# Side-chain replacements in a nanobody designed against NudF

The target is NudF from Lactobacillaceae: MILAGTSRPKCYLYCTRLTRRRATFCGKLSIVYEMRGLDAVLAPLTNRGKIISEKEVFQGRIFSVSQRQIHTPDGLTVERDVVTHIPAVVVLALTPDRQQALLNVEYRAGINAESYSLPAGLLDPGETALEAAVREVKEETGYVLTQPQAMTQVSTSEGFSSETNTLAWGIVDPNDRGHQHFDRDEFVNSKLVPFTDIVAAVKDGTIHAGQAVAAVTYYLSFLQK

The starting nanobody, numbered straight along its chain rather than by an antibody scheme: QVQLQESGGGLVQAGGSLRLSCAVSGSTFGILYTGWYRQAPGKQREFVASIALGSRLFYRDSVKGRFTISRDNAKNTVYLQMNSLKPEDTAVYYCNANGVDYEEPGAEVDYWGQGTQVTVSS

Folding the sequences together gives this model.
Amino acid sequence: MILAGTSRPKCYLYCTRLTRRRATFCGKLSIVYEMRGLDAVLAPLTNRGKIISEKEVFQGRIFSVSQRQIHTPDGLTVERDVVTHIPAVVVLALTPDRQQALLNVEYRAGINAESYSLPAGLLDPGETALEAAVREVKEETGYVLTQPQAMTQVSTSEGFSSETNTLAWGIVDPNDRGHQHFDRDEFVNSKLVPFTDIVAAVKDGTIHAGQAVAAVTYYLSFLQK
Amino acid sequence: QVQLQESGGGLVQAGGSLRLSCAVSGSTFGILYTGWYRQAPGKQREFVASIALGSRLFYRDSVKGRFTISRDNAKNTVYLQMNSLKPEDTAVYYCNANGVDYEEPGAEVDYWGQGTQVTVSS
């Protein structure tokens, strides 16, 4: 799919069923069934909001805050605070038999508490999400992620933040653990644990990091056999 | 749109120094990284250095300790100070700005300058 609004066409994160739009961009195939997307079911509004002006008001370490003036589709002008955030990856790292997965626990300043999660981190410049997945698993846990694959990409708080997380998964050899290498201001405790324990913790709310919940449930729903 | 204009390239002997400049103009909303890539003849474009929001610095391993990236926000300019230059540093150096594509959620956008030649003679 070639997306409007930039001079550079982008590829899909993953393939889905062919749609009429995909058939147009990818050339014609001899396929008799109709291709469908959500816009065939419910079309977006044609008169979307328009950014009139913007001013950066804060620059932090991993995000910035700007104030936008927006002309809304219903004729109002509103001010919105918007966060521009470095994107991240979250990794479900499984043993080959799928019986164990890497679990992290670390202090999270945003909730001022220890939080159970999966290996995760911000993308470095020029790094793909899957390259970041391999790097972050190695740095945080000492394991080597192989066969990395994307599940999907999620927005974390799209009402005000650009932050996206790529949910990825892959394989770690439980017998091949090297040295952990933490960033200087980071401490992470990690361990291979039964995947069923992670699933139970997602179900009962012990794991409440949204991206970790999303990765586990996406895997269970669409990828696990 | 972001516009990027490089300057400061040239010919220098091995062991010498150059300072590249990238003037950044236009709307910078959504930009997360500004930095430098390079491309030698017959090779793929490769990352050199970048400065992120909050002034975090990133370097290709082969240039660490020799190159320093910096930013002057008052001038909207990013610099690459290149010291102890080697013949293998010879390339066209491109300024890059990378960030969020607000017209396609979840996508990124790159802006590129036209490049400036750096040639290091042995």

All structures and binding effects described here were predicted by computation, not measured.

## 1. Gly106Leu

The starting design served as the first template. Its Gly106, in CDR3, made a backbone hydrogen bond to Gln153 on a target strand. Replacement with leucine was predicted to be harmless but no help, and the template stayed.

Leu106 kept the hydrogen bond and laid its side chain against Gln153, while the nanobody shifted on the target. A polar glutamine probably offered little reward for a hydrophobic neighbor.

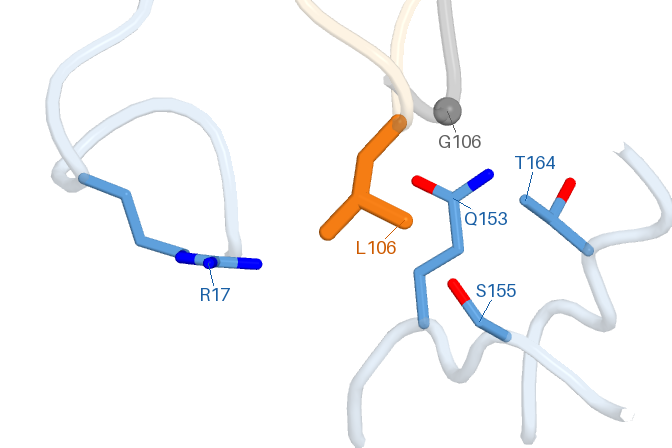
Gly106Leu near target Gln153 and Thr164, with the old side chain gray, the new one orange and target residues blue. Dashes in these pictures mark polar contacts in a single prediction; the discussion ignores those that don't recur across predictions.

## 2. Val100Thr/Glu103Leu

In CDR3, Val100 rested against target Ser162, and Glu103 grazed target Arg48. The variant was expected to be a much weaker binder and was dropped.

No reliable binding pose emerged. Threonine put a hydroxyl in place of a methyl group, and leucine removed a negative charge near an arginine. Either could have been responsible.

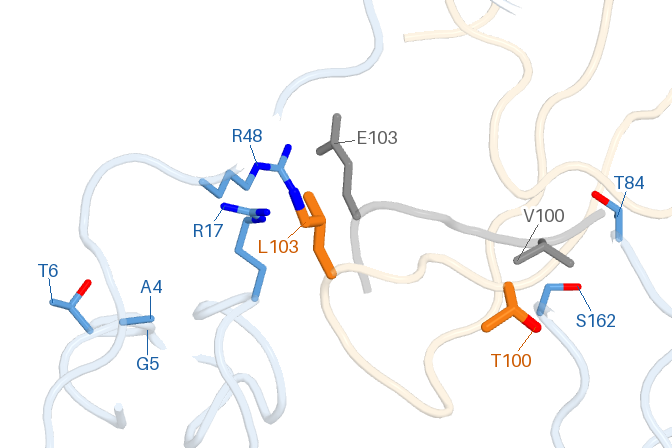
Val100Thr/Glu103Leu, with target residues including Arg48, Thr84 and Ser162.

## 3. Gly54Leu/Asp101Thr

Gly54 in CDR2 formed a backbone-to-backbone hydrogen bond with Gly60 in a target loop, while Asp101 in CDR3 had no lasting contact with NudF. Together, the replacements were computed to be highly unfavorable, so neither was kept.

The variant could not be placed with confidence. Closely approaching backbones may have left no room for leucine, although an effect of Asp101Thr on the shape of CDR3 could not be excluded.

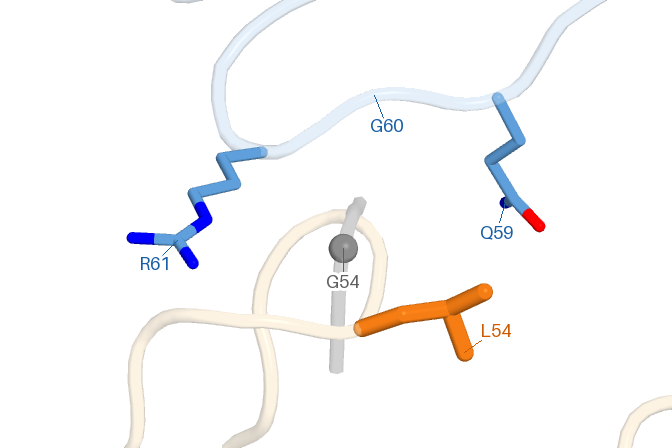
Gly54Leu beside target Gln59, Gly60 and Arg61.

## 4. Asp110Thr

Asp110 in CDR3 did not consistently touch the target. Threonine here was predicted to be neutral, leaving the template unchanged.

Thr110 also stayed out of steady contact, which likely explained why losing the charge mattered so little.

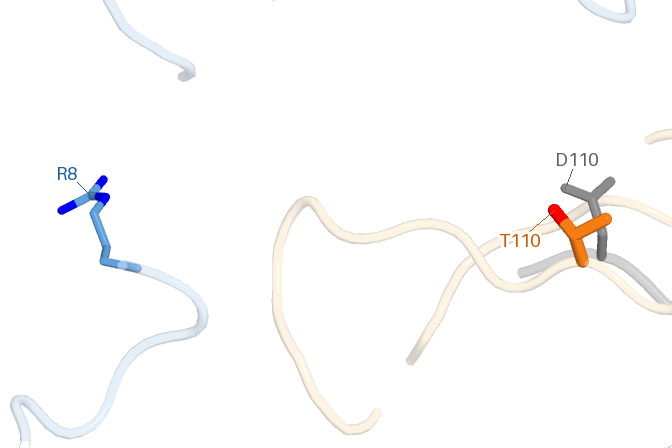
Asp110Thr, shown with target Arg8.

## 5. Tyr33Met

Tyr33 in CDR1 lay against target loop residues Ile86 and Pro125 and hydrogen-bonded to the backbone of target Leu123. Methionine was expected to hurt binding and was not adopted.

The prediction gave no dependable pose. Although hydrophobic, a flexible methionine probably could not reproduce the broad, flat surface of the ring.

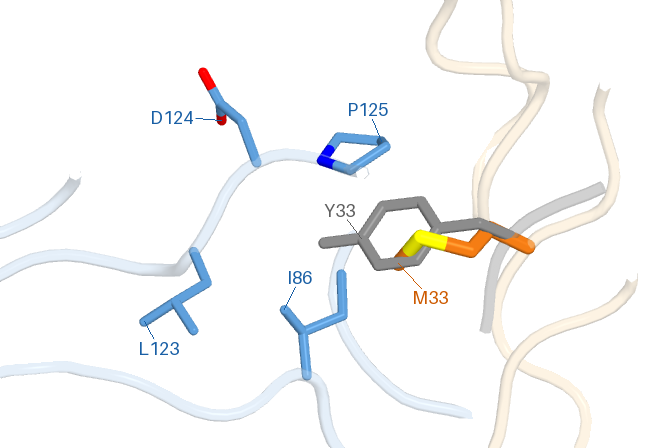
Tyr33Met among target Ile86, Leu123, Asp124 and Pro125.

## 6. Ser50Pro

Ser50, at the start of CDR2, touched target Pro125. Proline in its place was predicted to be very harmful, and serine remained.

No convincing complex was found. Proline lacks a backbone NH and restricts the chain, so it may have distorted the nanobody strand that faced Pro125.

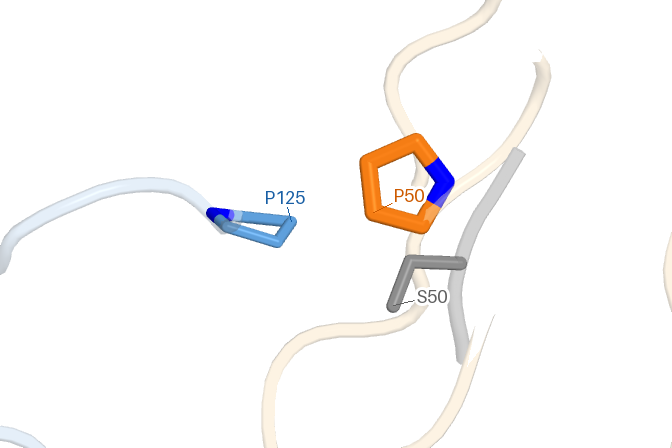
Ser50Pro near target Pro125, with the variant laid onto the template's pose.

## 7. Leu32Ser/Tyr33Phe

In CDR1, Leu32 covered target Thr84, His85 and Ile86. Its neighbor Tyr33 contacted Ile86 and Pro125 and hydrogen-bonded to the Leu123 backbone. This pair of replacements was computed to be strongly unfavorable and was discarded.

The binding pose became uncertain. The variant had given up both a hydrophobic side chain and the tyrosine hydroxyl, and this result alone could not apportion the loss.

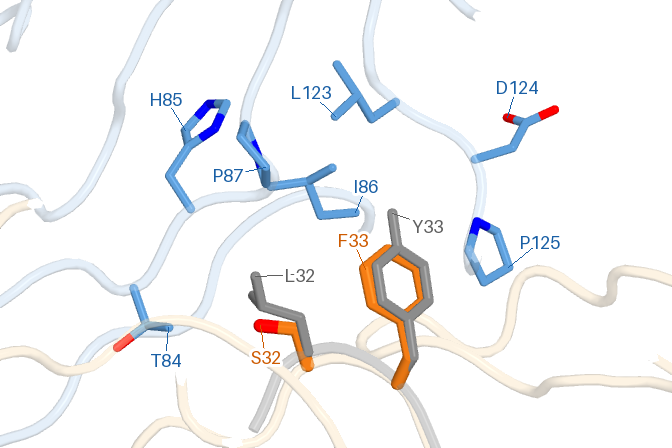
Leu32Ser/Tyr33Phe laid onto the template's pose, with target Thr84 to Pro87 and Leu123 to Pro125.

## 8. Tyr33Asp/Ser50Asn

Tyr33 in CDR1 and Ser50 in CDR2 both met target Pro125, with the tyrosine also reaching Ile86 and Leu123. A far weaker binder was expected from the double replacement, so the template stood.

The variant had no trustworthy pose. Aspartate would be costly to bury against isoleucine and proline, and asparagine may have crowded the space that serine filled. The two effects were not separated.

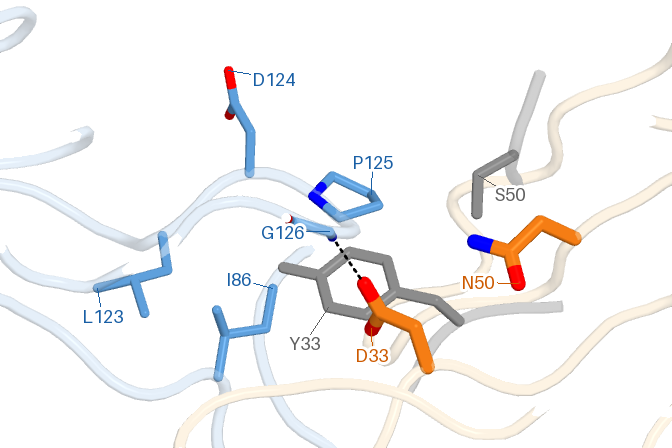
Tyr33Asp/Ser50Asn, with target Ile86 and the loop from Leu123 to Gly126.

## 9. Tyr33Phe

This replacement removed only the hydroxyl of Tyr33, which hydrogen-bonded to target Leu123 while the ring sat against Ile86 and Pro125. It was predicted to be helpful, and the variant became the new template.

Phe33 lost the hydrogen bond but kept the ring contacts. A partly buried hydroxyl must give up its bonds to water, and this one may not have recovered that cost. The result also pointed to Leu32Ser as the damaging replacement in variant 7, which differed from this one only at position 32.

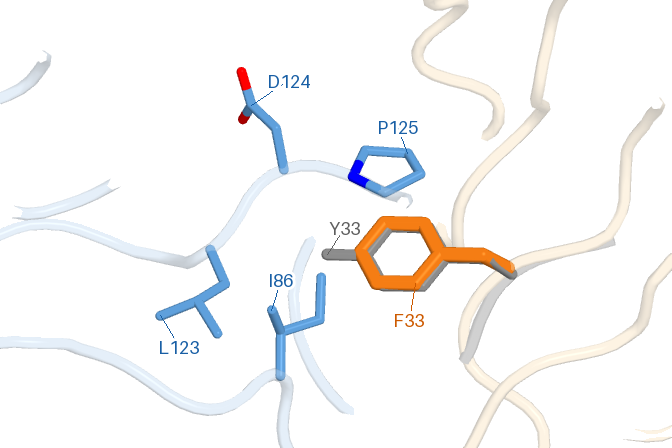
Tyr33Phe among target Ile86, Leu123, Asp124 and Pro125.

## 10. Leu32Ala/Phe33Trp

In the new template, Leu32 spanned target Thr84 to Ile86, and Phe33 contacted Ile86 and Pro125. Shrinking the first and enlarging the second was expected to hurt, and the template was retained.

Ala32 reached only Ile86, while Trp33 left Ile86 and lay against Pro87, Leu123 and Pro125. The nanobody shifted. Its Phe29 traded target Glu54 for Val82, its Leu53 traded Gln59 for Thr84 and Ile86, and its Tyr102 lost a hydrogen bond to Thr84. The larger ring apparently did not make up for the missing leucine and may itself have contributed to the shift.

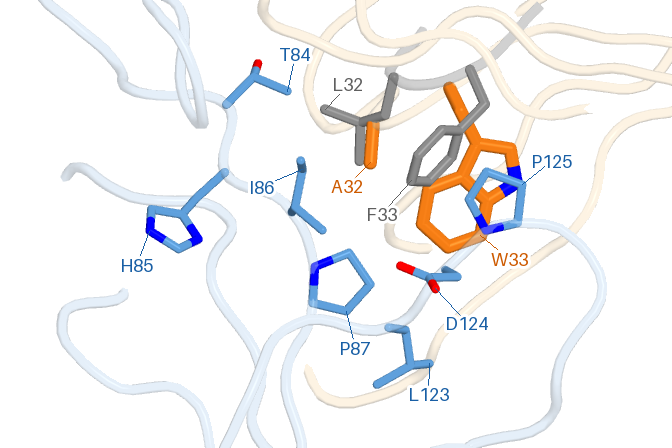
Leu32Ala/Phe33Trp, with target Thr84 to Pro87 and Leu123 to Pro125.

## 11. Leu53Ile

Leu53 in CDR2 leaned on target Gln59 and Phe63. Its isomer isoleucine was computed to be neither favorable nor unfavorable, and leucine stayed.

Ile53 held those contacts and added Ile62, and the neighboring Gly54 gained a backbone hydrogen bond with target Arg61. The additions brought no clear predicted benefit, suggesting that either branched hydrophobic side chain served this patch.

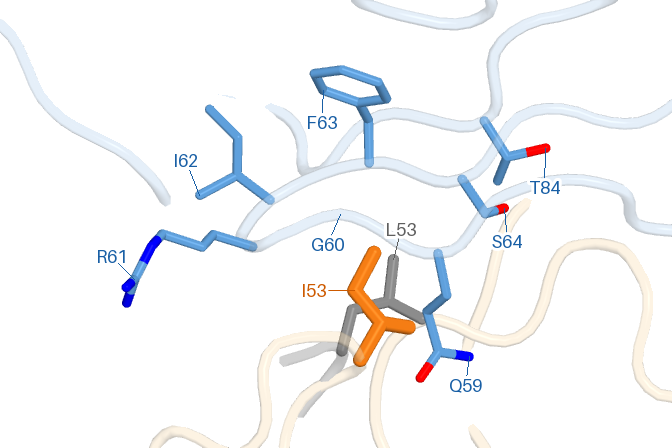
Leu53Ile beside target Gln59 to Ser64 and Thr84.

## 12. Gly30Ser/Asn98Tyr

Gly30 in CDR1 only brushed target Thr84, and Asn98 in CDR3 had no stable partner on NudF. The variant was expected to be a stronger binder, and both replacements passed into the template.

Ser30 still scarcely reached Thr84, but Tyr98 settled against target Pro87. The nanobody's Glu108 also came to touch Pro87, and Phe33 gained contact with target Asp124. Aromatic rings pair well with proline, making Tyr98 the likelier contributor, though neither replacement was made alone.

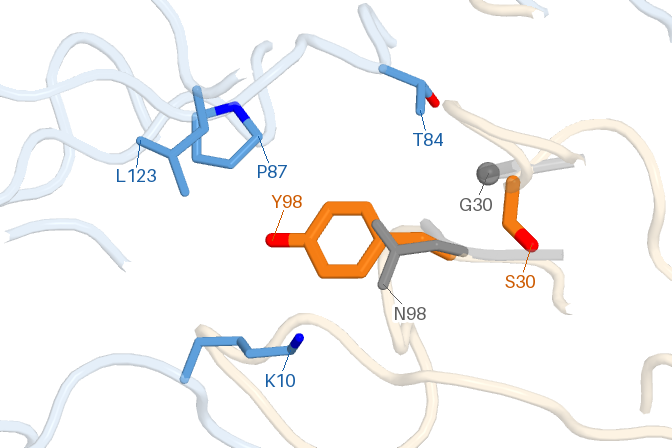
Gly30Ser/Asn98Tyr, with target Lys10, Thr84, Pro87 and Leu123.

## 13. Arg56Lys

Arg56 in CDR2 lay along target Arg61 and hydrogen-bonded to its backbone, bringing like charges close together. Lysine was predicted to be harmless, with no gain, so the template kept arginine.

Lys56 made no persistent contact with the target. Losing the hydrogen bond and packing may have been offset by relief of the charge repulsion.

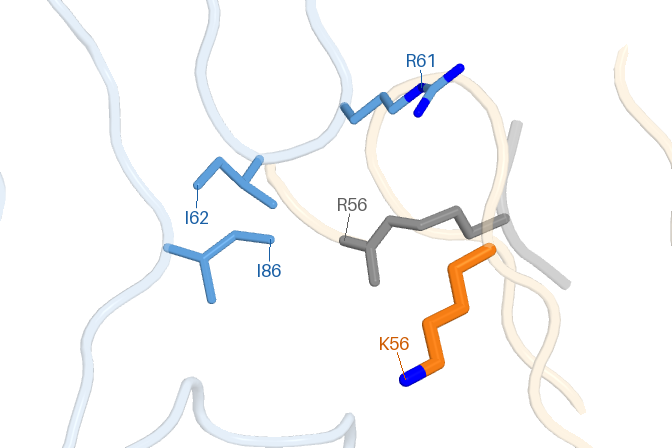
Arg56Lys near target Arg61, Ile62 and Ile86.

## 14. Tyr98Gly

Tyr98 in CDR3 rested on target Pro87. Removing its side chain was computed to be very unfavorable, and tyrosine was retained.

Gly98 had no steady contact, and the losses spread: Phe33 parted from target Asp124, Val100 from Thr84, and Glu108 from Pro87. The ring therefore seemed to support its neighbors as well as cover Pro87. Glycine may also have loosened CDR3, so the drop need not have mirrored the advantage of tyrosine over asparagine.

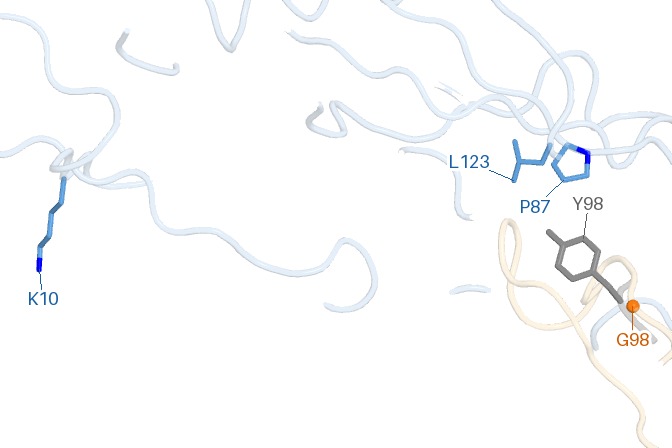
Tyr98Gly, with target Lys10, Pro87 and Leu123.

## 15. Leu32Ser/Glu108Trp

Leu32 in CDR1 lay across target Thr84, His85 and Ile86, while Glu108 in CDR3 touched Pro87 and hydrogen-bonded to Thr164. The combination was expected to hurt badly and was not carried forward.

Trp108 preserved both kinds of contact, but Ser32 held only Ile86, and the pose moved. The nanobody's Leu53 picked up target Ile86, and Gly106 formed a backbone hydrogen bond to Gln153. Meanwhile Val100 lost Thr84 and Ser162, and Tyr102 lost Arg68. The outcome fitted the earlier losses on shortening Leu32, although the bulky tryptophan may have shared the blame.

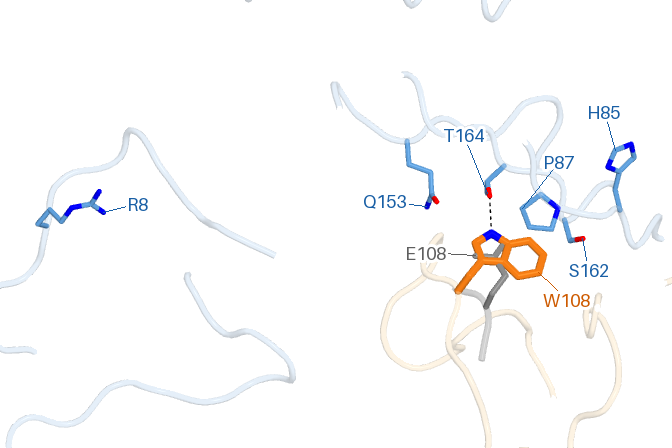
Leu32Ser/Glu108Trp, with target residues including His85, Pro87, Gln153, Ser162 and Thr164.

## The resulting design

The best design was variant 12, which carried Gly30Ser/Tyr33Phe/Asn98Tyr. It was expected to be a much stronger binder than the starting nanobody, with moderate confidence in the modelled interface.

Its sequence: QVQLQESGGGLVQAGGSLRLSCAVSGSTFSILFTGWYRQAPGKQREFVASIALGSRLFYRDSVKGRFTISRDNAKNTVYLQMNSLKPEDTAVYYCNAYGVDYEEPGAEVDYWGQGTQVTVSS

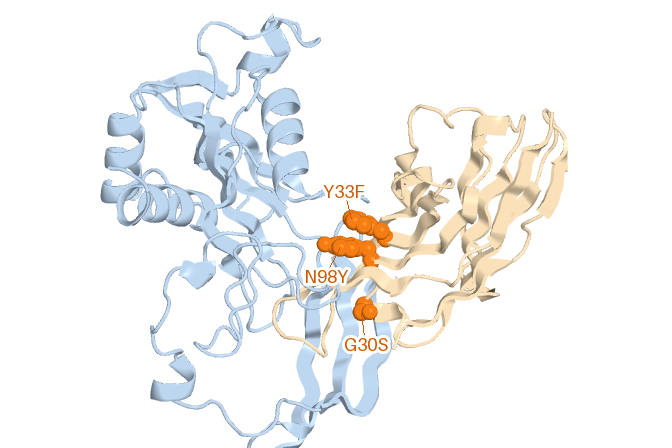
The final complex, with the target pale blue, the nanobody pale orange and side chains that differ from the start as orange spheres.

## What the predictions favored against NudF

The predictions favored hydrophobic and aromatic coverage of two target stretches, Thr84 to Pro87 and Leu123 to Pro125. On the nanobody, that meant leucine at 32, phenylalanine at 33 between target Ile86 and Pro125, and tyrosine at 98 over Pro87. Ser50 joined Phe47 and Phe58 around Pro125, though those phenylalanines were never varied.

Around this center, CDR2 accepted leucine or isoleucine at 53 near target Phe63, with Gly54 bonded to the Gly60 backbone. In CDR3, Val100 and Tyr102 met target Thr84 and Ser162, Glu103 formed a salt bridge with Arg48, and Glu108 hydrogen-bonded to Thr164. These glycine and CDR3 contacts were not tested individually. The replacements at 56, 106 and 110 made little predicted difference.

The predictions argued against a small residue at 32, methionine at 33, proline at 50 and glycine at 98. Aspartate or tryptophan at 33, asparagine at 50, leucine at 54 and tryptophan at 108 also appeared in disfavored variants, but only alongside another replacement. Overall, well-fitted nonpolar surface against the target's Ile86, Pro87 and Pro125 was favored over simply adding contacts or keeping every hydrogen bond.